# Mutating a minibinder against a rice salt stress-induced protein

The target was the salt stress-induced protein of *Oryza sativa* subsp. *indica*: TLVKIGLWGGNGGSAQDISVPPKKLLGVTIYSSDAIRSIAFNYIGVDGQEYAIGPWGGGEGTSTEIKLGSSEHIKEISGTHGPVYDLADIVTYLKIVTSANNTYEAGVPNGKEFSIPLQDSGHVVGFFGRSGTLIDAIGIYVHP

The starting design was a 63-residue minibinder: QFYPDFPPQNITIEVGDNVVEVTVKPEDDNAYYKIILTDKDGNIIVTIIENKNGKIKTTPYKK

Structure prediction before any mutation:
Amino acid sequence: TLVKIGLWGGNGGSAQDISVPPKKLLGVTIYSSDAIRSIAFNYIGVDGQEYAIGPWGGGEGTSTEIKLGSSEHIKEISGTHGPVYDLADIVTYLKIVTSANNTYEAGVPNGKEFSIPLQDSGHVVGFFGRSGTLIDAIGIYVHP
Amino acid sequence: QFYPDFPPQNITIEVGDNVVEVTVKPEDDNAYYKIILTDKDGNIIVTIIENKNGKIKTTPYKK
């Protein structure tokens, strides 16, 4: 059963979500500076079709690209959210750990910490959130 | 260093048709909030851990 968890961050920006329930995450691209500026991802839906989502947010900054192998999945997401650039609450940092123990970091830790370690076969298959020119808030879709 | 007040953080967890809402209080300075979801068979699916005040701290969590 698909699990949807969120949001971490502020109430600015506009809501961002997906329509076809995700089954398998293929990759994630994050642009960041002192904050998470944008997120894009592609996934296979429950209908067997591939969807390219985003980028949500602005762009520019440092690129972090995550290409998941055929048996590789995201088993943990953590980060921080808080004040940056005169904005009260923005996602400032993300750390992603995969089942192959690859670790990806974007942004700069600042603000309130959050951590979602998944148990056993649980893995992240998609995202939702809020964005304007930056990522205001982030949530995850998890498949057990 | 200056941190503006955060409103309570509302976390929604949806599992099929079931929805659980959790409010994380910003005033709990020393808590890691641990939220455990289990499936219908009792297997743990998700553990959510939050910390206040923006510093990464070593876990342990006290139930």
């Amino acid at each position: 059963t698909l699990v949807k968890i969120g949001l971490w961050g502020g109430n600015g920006g506009s809501a961002q979500d997906i329509s076809v329930p995700p089954k398998k995450l293929l990759g994630v691209t994050i642009y960041s500076s002192d904050a998470i500026r944008s997120i894009a991802f592609n996934y296979i839906g429950v209908d067997g079709q591939e969807y390219a989502i985003g980028p949500w947010g602005g762009g520019e900054g440092t690129s972090t690209e995550i290409k998941l192998g055929s048996s590789e999945h995201i088993k943990e997401i953590s980060g921080t959210h808080g004040p940056v650039y005169d904005l009260a609450d923005i996602v400032t940092y993300l750390k992603i750990v995969t089942s192959a123990n690859n670790t990806y970091e974007a942004g700069v830790p600042n603000g309130k910490e959050f951590s979602i370690p998944l148990q056993d076969s649980g893995h992240v298959v998609g995202f939702f959130g809020r964005s304007g020119t930056l990522i205001d808030a982030i949530g995850i879709y998890v498949h057990p | 260093q200056f941190y503006p007040d955060f409103p309570p953080q509302n976390i929604t967890i949806e599992v099929g048709d079931n929805v659980v809402e959790v409010t994380v209080k910003p005033e709990d300075d020393n808590a890691y909030y641990k939220i455990i979801l289990t499936d219908k068979d009792g297997n743990i699916i998700v553990t959510i851990i939050e910390n206040k005040n923006g510093k990464i701290k070593t876990t342990p969590y006290k139930k």

The site lay mostly on the target's β-strands, taking in Val3 to Trp8, His81, Lys112 to Pro117 and Val142, along with loop residues such as Thr1, Leu118, Gln119 and Pro144. All structures and binding changes described here were computed, and none was measured in the lab.

Each mutant was built on the current lead, the best design up to that point, and compared with it. The starting design could not be placed reliably on the target.

## A31I and T47I

The predicted effect of A31I with T47I was highly favorable for binding. The binder now settled into a defined pose, yet neither Ile31 in its third strand nor Ile47 in its fourth made a lasting contact with the target. Isoleucine is hydrophobic and suits β-strands, so the pair may have steadied the binder's own fold. This mutant became the current lead.

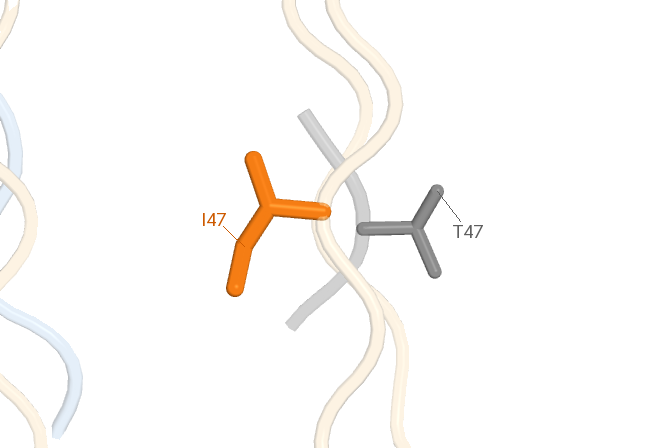
T47I, with the old binder laid onto the new pose, the old side chain in gray and the new one in orange; target residues, blue in close-ups, are too distant to appear here. The close-ups each come from a single predicted structure, whose polar contacts are dashed; a bond that most other predictions lack is treated as absent in the text.

## Y3F, Q9G, E14I and T58I

For the Y3F, Q9G, E14I and T58I variant, predicted affinity declined, and the lead stood. In the binder's first strand, Gln9 had hydrogen-bonded to the target's His81 and Leu7 backbone, and glycine did neither. Ile14 kept its backbone bond to target Lys4, while Ile58 kept its bond to target Ser115 and added contact with Trp8. Binder position 3 stayed off the interface. Losing the glutamine for a flexible glycine was a plausible cause, though it was not tested alone.

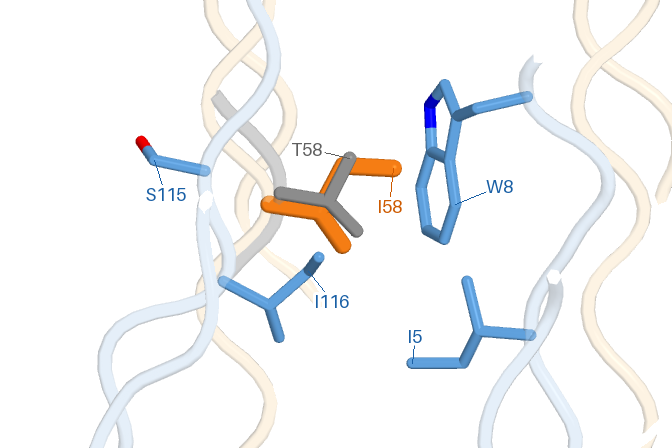
T58I beside target Ile5, Trp8, Ser115 and Ile116.

## P60I

With P60I present, the binder's modelled hold on the target stayed about the same, and the mutation was not kept. Pro60, in the binder's fifth strand, had rested against a hydrophobic patch formed by target Ile5, Ile116, Leu118 and Val142. Isoleucine reached all but Val142, suggesting that another nonpolar side chain could do much the same job.

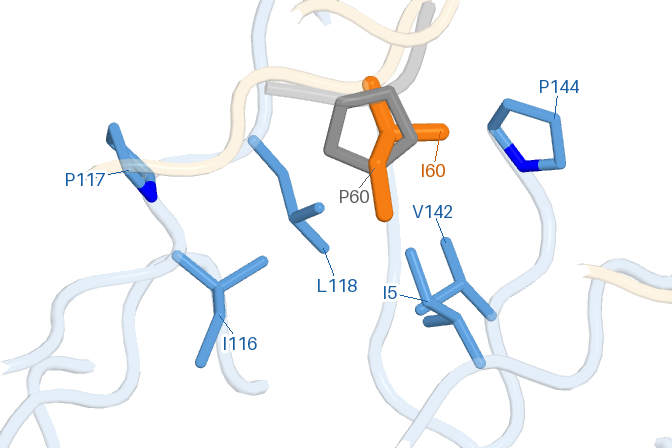
P60I among target Ile5, Ile116, Leu118 and Val142.

## G54Y

When G54Y was introduced, the predicted complex was much weaker, so the lead kept its glycine. Gly54, in a binder loop, had only grazed target Glu113. Tyrosine lay against target Trp8 and Ile116 and formed a backbone hydrogen bond with Ser115, but the pose shifted. Binder Ile56 lost its backbone bonds to target Glu113 and Ser115, and binder Lys55 left Glu113. The new aromatic contacts apparently could not make up for the disrupted strand pairing.

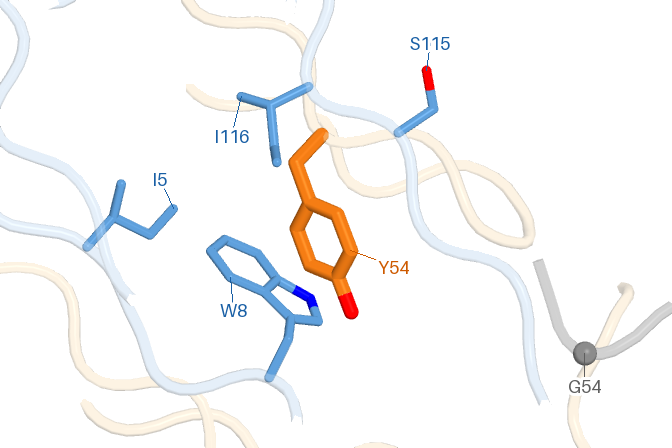
G54Y with target Ile5, Trp8, Ser115 and Ile116, the old binder overlaid on the new pose.

## Q1H, D5N, Y32V and I47V

The mutant carrying Q1H, D5N, Y32V and I47V was predicted to be affinity-enhancing, and it became the current lead. Binder positions 1 and 5 sat in a loop and positions 32 and 47 in strands, and none engaged the target steadily before or after. Binder Ile45 even lost contact with target Pro144, as did binder Thr58 with target Ile5. The contacts did not explain the gain.

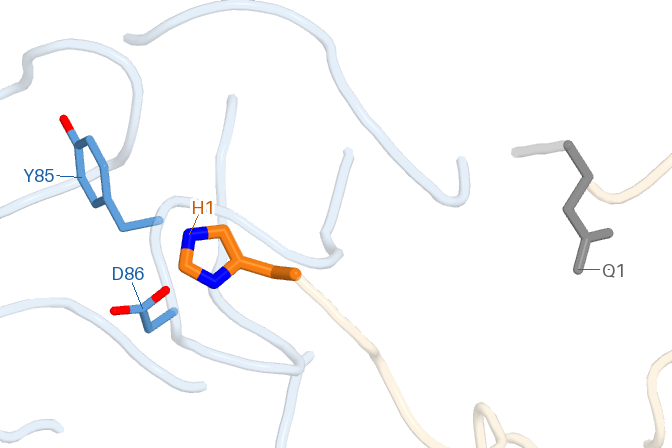
Q1H near target Tyr85 and Asp86, the old binder overlaid on the new pose.

## P60I on the updated lead

On this background, the computed effect of P60I was about neutral for binding, and proline stayed. Ile60 touched target Ile5 and Leu118 but gave up Ile116 and Val142. Meanwhile, the binder's N-terminal loop picked up contacts with target Pro83 and Ala88, which may have offset the thinner coverage of the patch.

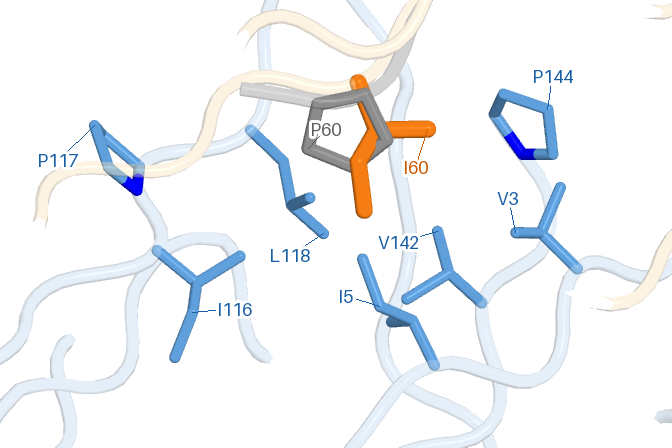
P60I with target Val3, Ile5, Ile116, Leu118 and Val142.

## Y3F, T12H, T58V and Y61F

For the Y3F, T12H, T58V and Y61F variant, predicted affinity held roughly steady, leaving the lead unchanged. Binder His12 and Val58 preserved the backbone bonds to target Gly6 and Ser115, respectively, and binder Phe61 met target Gln119 as tyrosine had. Phe3 gained contact with target Pro83, and Val58 with target Ile5, while binder Pro60 lost target Val142. Strand pairing uses main-chain atoms, which probably explains why it survived the side-chain swaps.

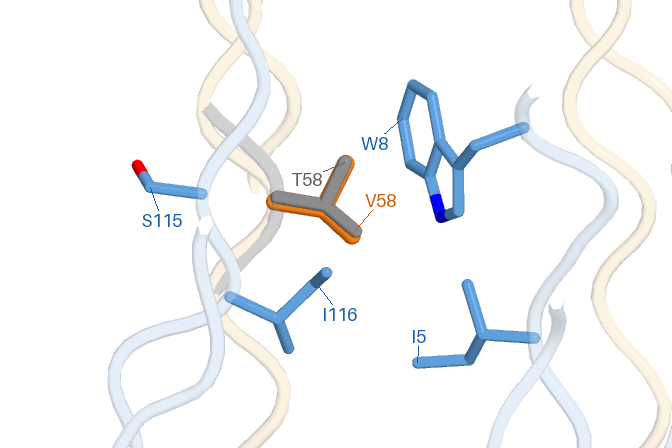
T58V beside target Ile5, Trp8, Ser115 and Ile116.

## T12N

With T12N in place, the binder's expected grip was essentially unchanged, and the mutation was dropped. Asparagine made the same backbone bond to target Gly6 as threonine, reinforcing the idea that this first-strand position worked through its main chain. Binder Gln9 lost its hydrogen bond to target His81, so that particular bond seemed dispensable here.

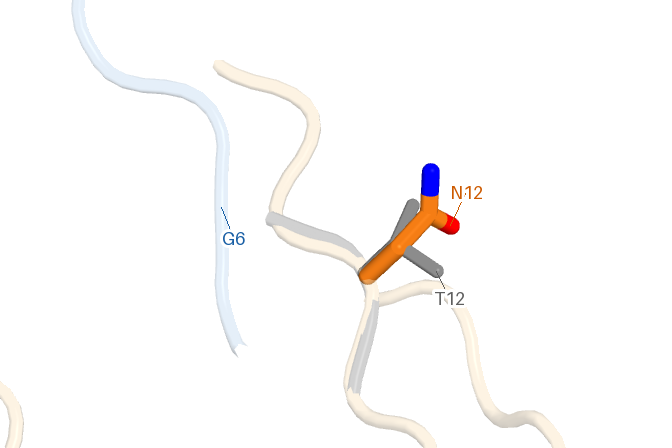
T12N next to target Gly6.

## Q9R and P26Q

When Q9R and P26Q were introduced, the modelled complex was far weaker, and both were discarded. The binder no longer had a dependable pose. Its Gln9 had touched target Trp8 and bonded to Leu7 and His81, and a longer, positively charged arginine may have fitted poorly there. Alternatively, replacing Pro26, which had no steady contact with the target, may have loosened a binder loop.

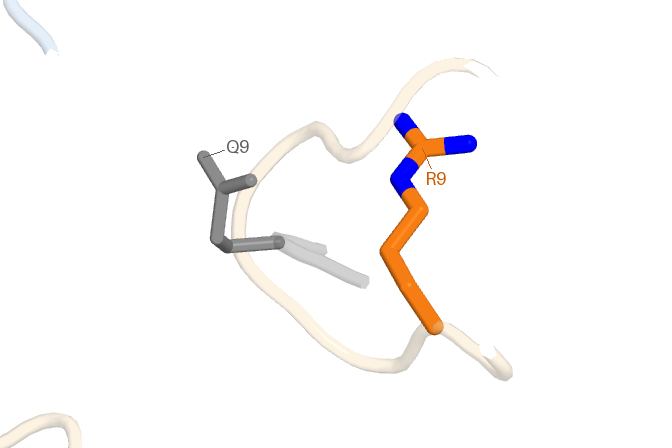
Q9R, the old binder overlaid on the new pose, with no target residue near enough to draw.

## F6H, N10V, I56F and T58W

The F6H, N10V, I56F and T58W mutant was predicted to be slightly affinity-reducing and was set aside. Binder positions 6 and 10 remained at the fringe of the interface. Phe56 and Trp58 maintained the fifth strand's backbone bonds to target Glu113 and Ser115. However, binder Gln9 lost its bond to target Leu7, and binder Pro60 lost target Ile5. The bulkier rings may have nudged the binder out of its best fit.

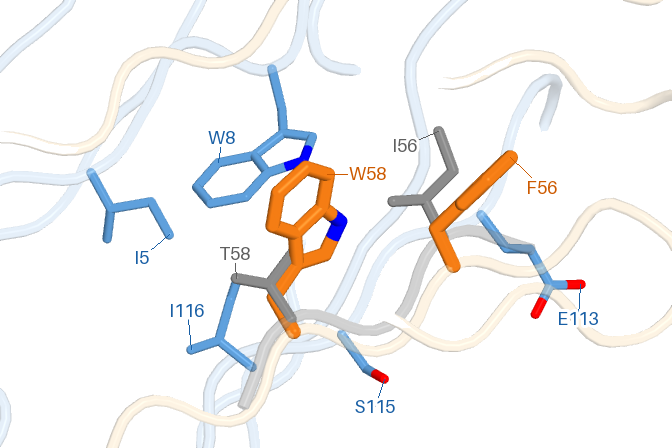
T58W and I56F with target Ile5, Trp8, Glu113, Ser115 and Ile116.

## Q9N, E14V, K55H and T58A

For the Q9N, E14V, K55H and T58A variant, computed affinity hardly moved, and the lead remained. Asn9 exchanged glutamine's contacts for a hydrogen bond to target Lys112. Where Lys55 had simply leaned on target Glu113, histidine also bonded to it and to Ser115, and touched Phe114. Binder Val14 and Ala58 retained their backbone bonds. The new polar contacts may have balanced those that were lost.

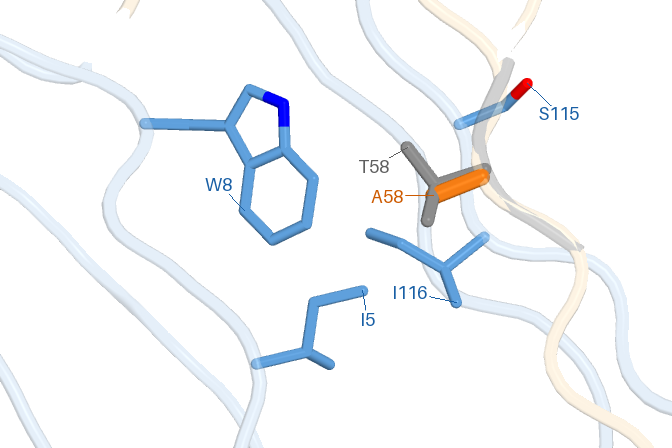
T58A beside target Ile5, Trp8, Ser115 and Ile116.

## N10W, E14Q, D39Y and K57M

The predicted effect of N10W, E14Q, D39Y and K57M was strongly unfavorable for binding, and none was kept. Asp39, in the binder's third strand, had hydrogen-bonded to target Thr1, which tyrosine merely brushed. Gln14 kept the backbone bond to target Lys4 but no longer nestled against it. Binder Trp10 stayed peripheral, and Met57 still met target Pro117. Removing acidic groups near the target's N-terminus and Lys4 may have cost electrostatic attraction, although no single mutation could be blamed.

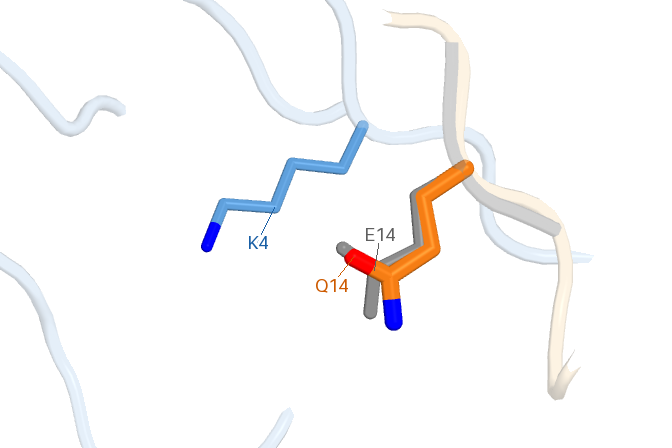
E14Q next to target Lys4.

## Y33W and P60I

With Y33W and P60I present, the modelled hold on the target was about the same, so the lead stood. Binder position 33, in the third strand, made no steady target contact with either ring. Ile60 again covered only Ile5 and Leu118 of the target's patch, while the binder's N-terminal loop gained contacts with target Asn110 and Gly111.

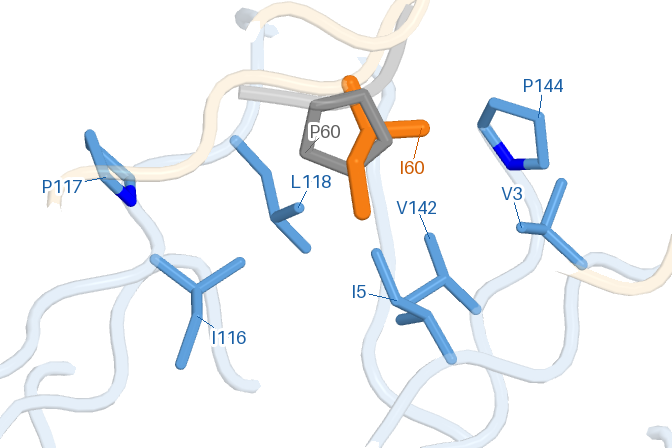
P60I facing target Val3, Ile5, Ile116, Leu118 and Val142.

## F6D and N51Y

When F6D and N51Y were introduced together, the predicted complex was much weaker, and the mutant was rejected. No reliable pose remained. In the lead, loop residue Phe6 had only skimmed target Lys112, and fourth-strand Asn51 had no steady partner on the target, so the old contacts offered no explanation.

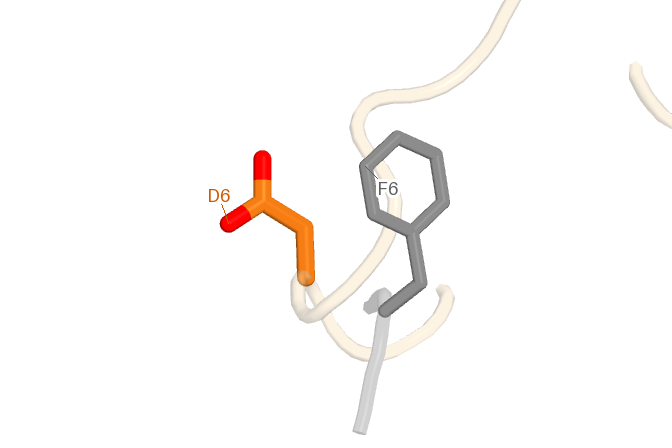
F6D, the old binder overlaid on the new pose, with no target residue within drawing range.

## F6D

The single mutant F6D was predicted to be slightly affinity-enhancing and became the current lead. Asp6 sat against target Lys112, which phenylalanine had scarcely reached, although binder Thr58 lost contact with target Trp8. Attraction between opposite charges was a reasonable explanation for the small gain. The result also implicated N51Y, alone or in combination with F6D, in the previous mutant's decline.

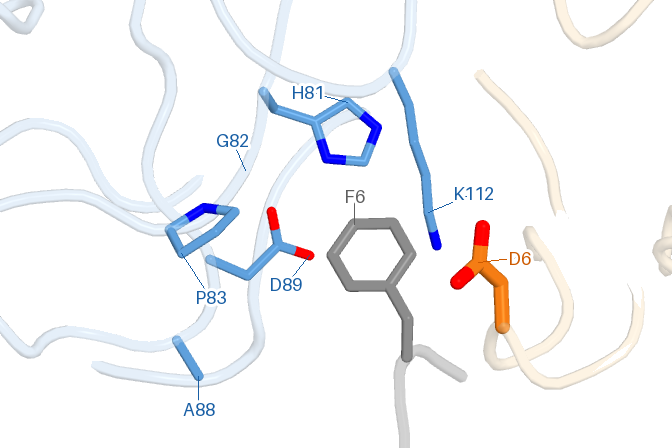
F6D with target His81, Gly82, Pro83, Ala88, Asp89 and Lys112.

## H1Q, D6F, I31A and V32Y

The computed effect of H1Q, D6F, I31A and V32Y, all reversions to starting residues, was roughly neutral for binding, and they were not adopted. Phe6 contacted target Gly82 and Gly111 as well as Lys112, while binder Gln1, Ala31 and Tyr32 made no steady target contact. This mutant differed from the start only by D5N and T47V, which hinted that position 47 mattered more than position 31 in the first large gain.

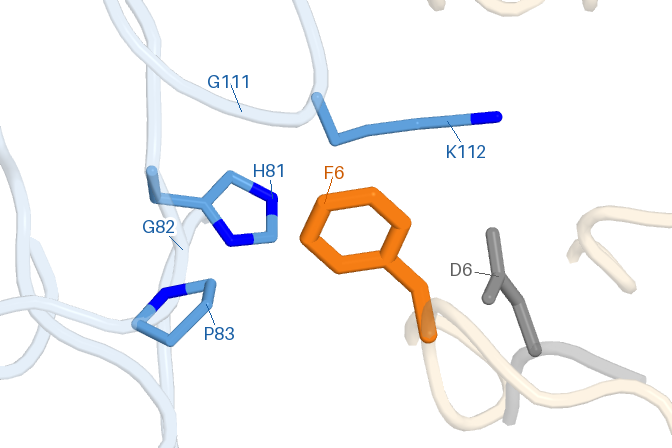
D6F with target His81, Gly82, Pro83, Gly111 and Lys112.

## H1L, F2N, E21T and P60I

For the H1L, F2N, E21T and P60I variant, predicted affinity stayed about level, and the lead was retained. Target Lys112 gained hydrogen bonds with the binder's Leu1 backbone and Asn2, plus a salt bridge with Asp6. Binder position 21 stayed off the interface, and Ile60 again lost target Ile116 and Val142. The added polar contacts brought no net benefit, perhaps because such bonds compete with water.

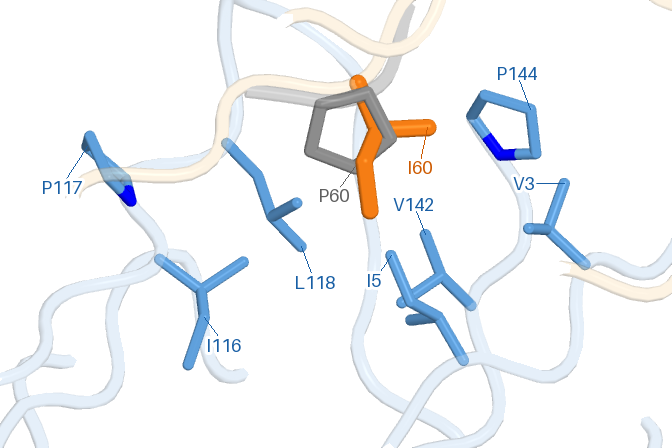
P60I alongside target Val3, Ile5, Ile116, Leu118 and Val142.

## The final design

The best design overall was the lead established by F6D alone. It carried Q1H, D5N, F6D, A31I, Y32V and T47V, and was predicted to bind far better than the start.

Its sequence was: HFYPNDPPQNITIEVGDNVVEVTVKPEDDNIVYKIILTDKDGNIIVVIIENKNGKIKTTPYKK

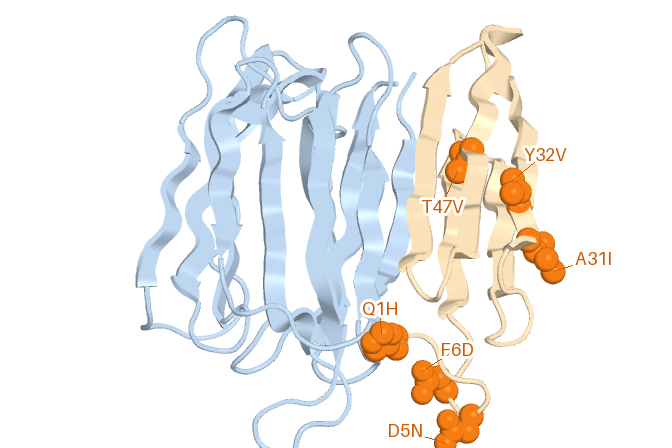
The final complex, with the target in pale blue, the binder in pale orange and side chains that differ from the start as orange spheres.

## What this target wants from a binder

The predictions favored a binder that paired backbones with the target along two strands. Binder Thr12 and Glu14 bonded to target Gly6 and Lys4, while binder Ile56 bonded to target Glu113 and Ser115, and binder Thr58 to Ser115. These bonds survived varied side chains, but extra bulk brought no evident reward.

Around that pairing, the models favored a nonpolar residue at binder position 60 for the target's Ile5 and Leu118 patch, with proline and isoleucine about equal. Aspartate at position 6 was slightly preferred beside target Lys112. Less certainly, since the evidence came from combined mutations, they favored an amide at position 9, aspartate at position 39 near target Thr1, and a β-branched hydrophobic residue at position 47, away from the interface.

The clearest thing to avoid was tyrosine at binder position 54, which disrupted the modelled strand pairing. Tyrosine at 51 was also suspect, as were glycine or arginine at 9, replacing Pro26, and removing the acids at 14 and 39 together. Added contacts often left predicted binding unchanged, and the larger gains came from residues with no steady target contact, possibly because they supported the fold that presented the binding strands.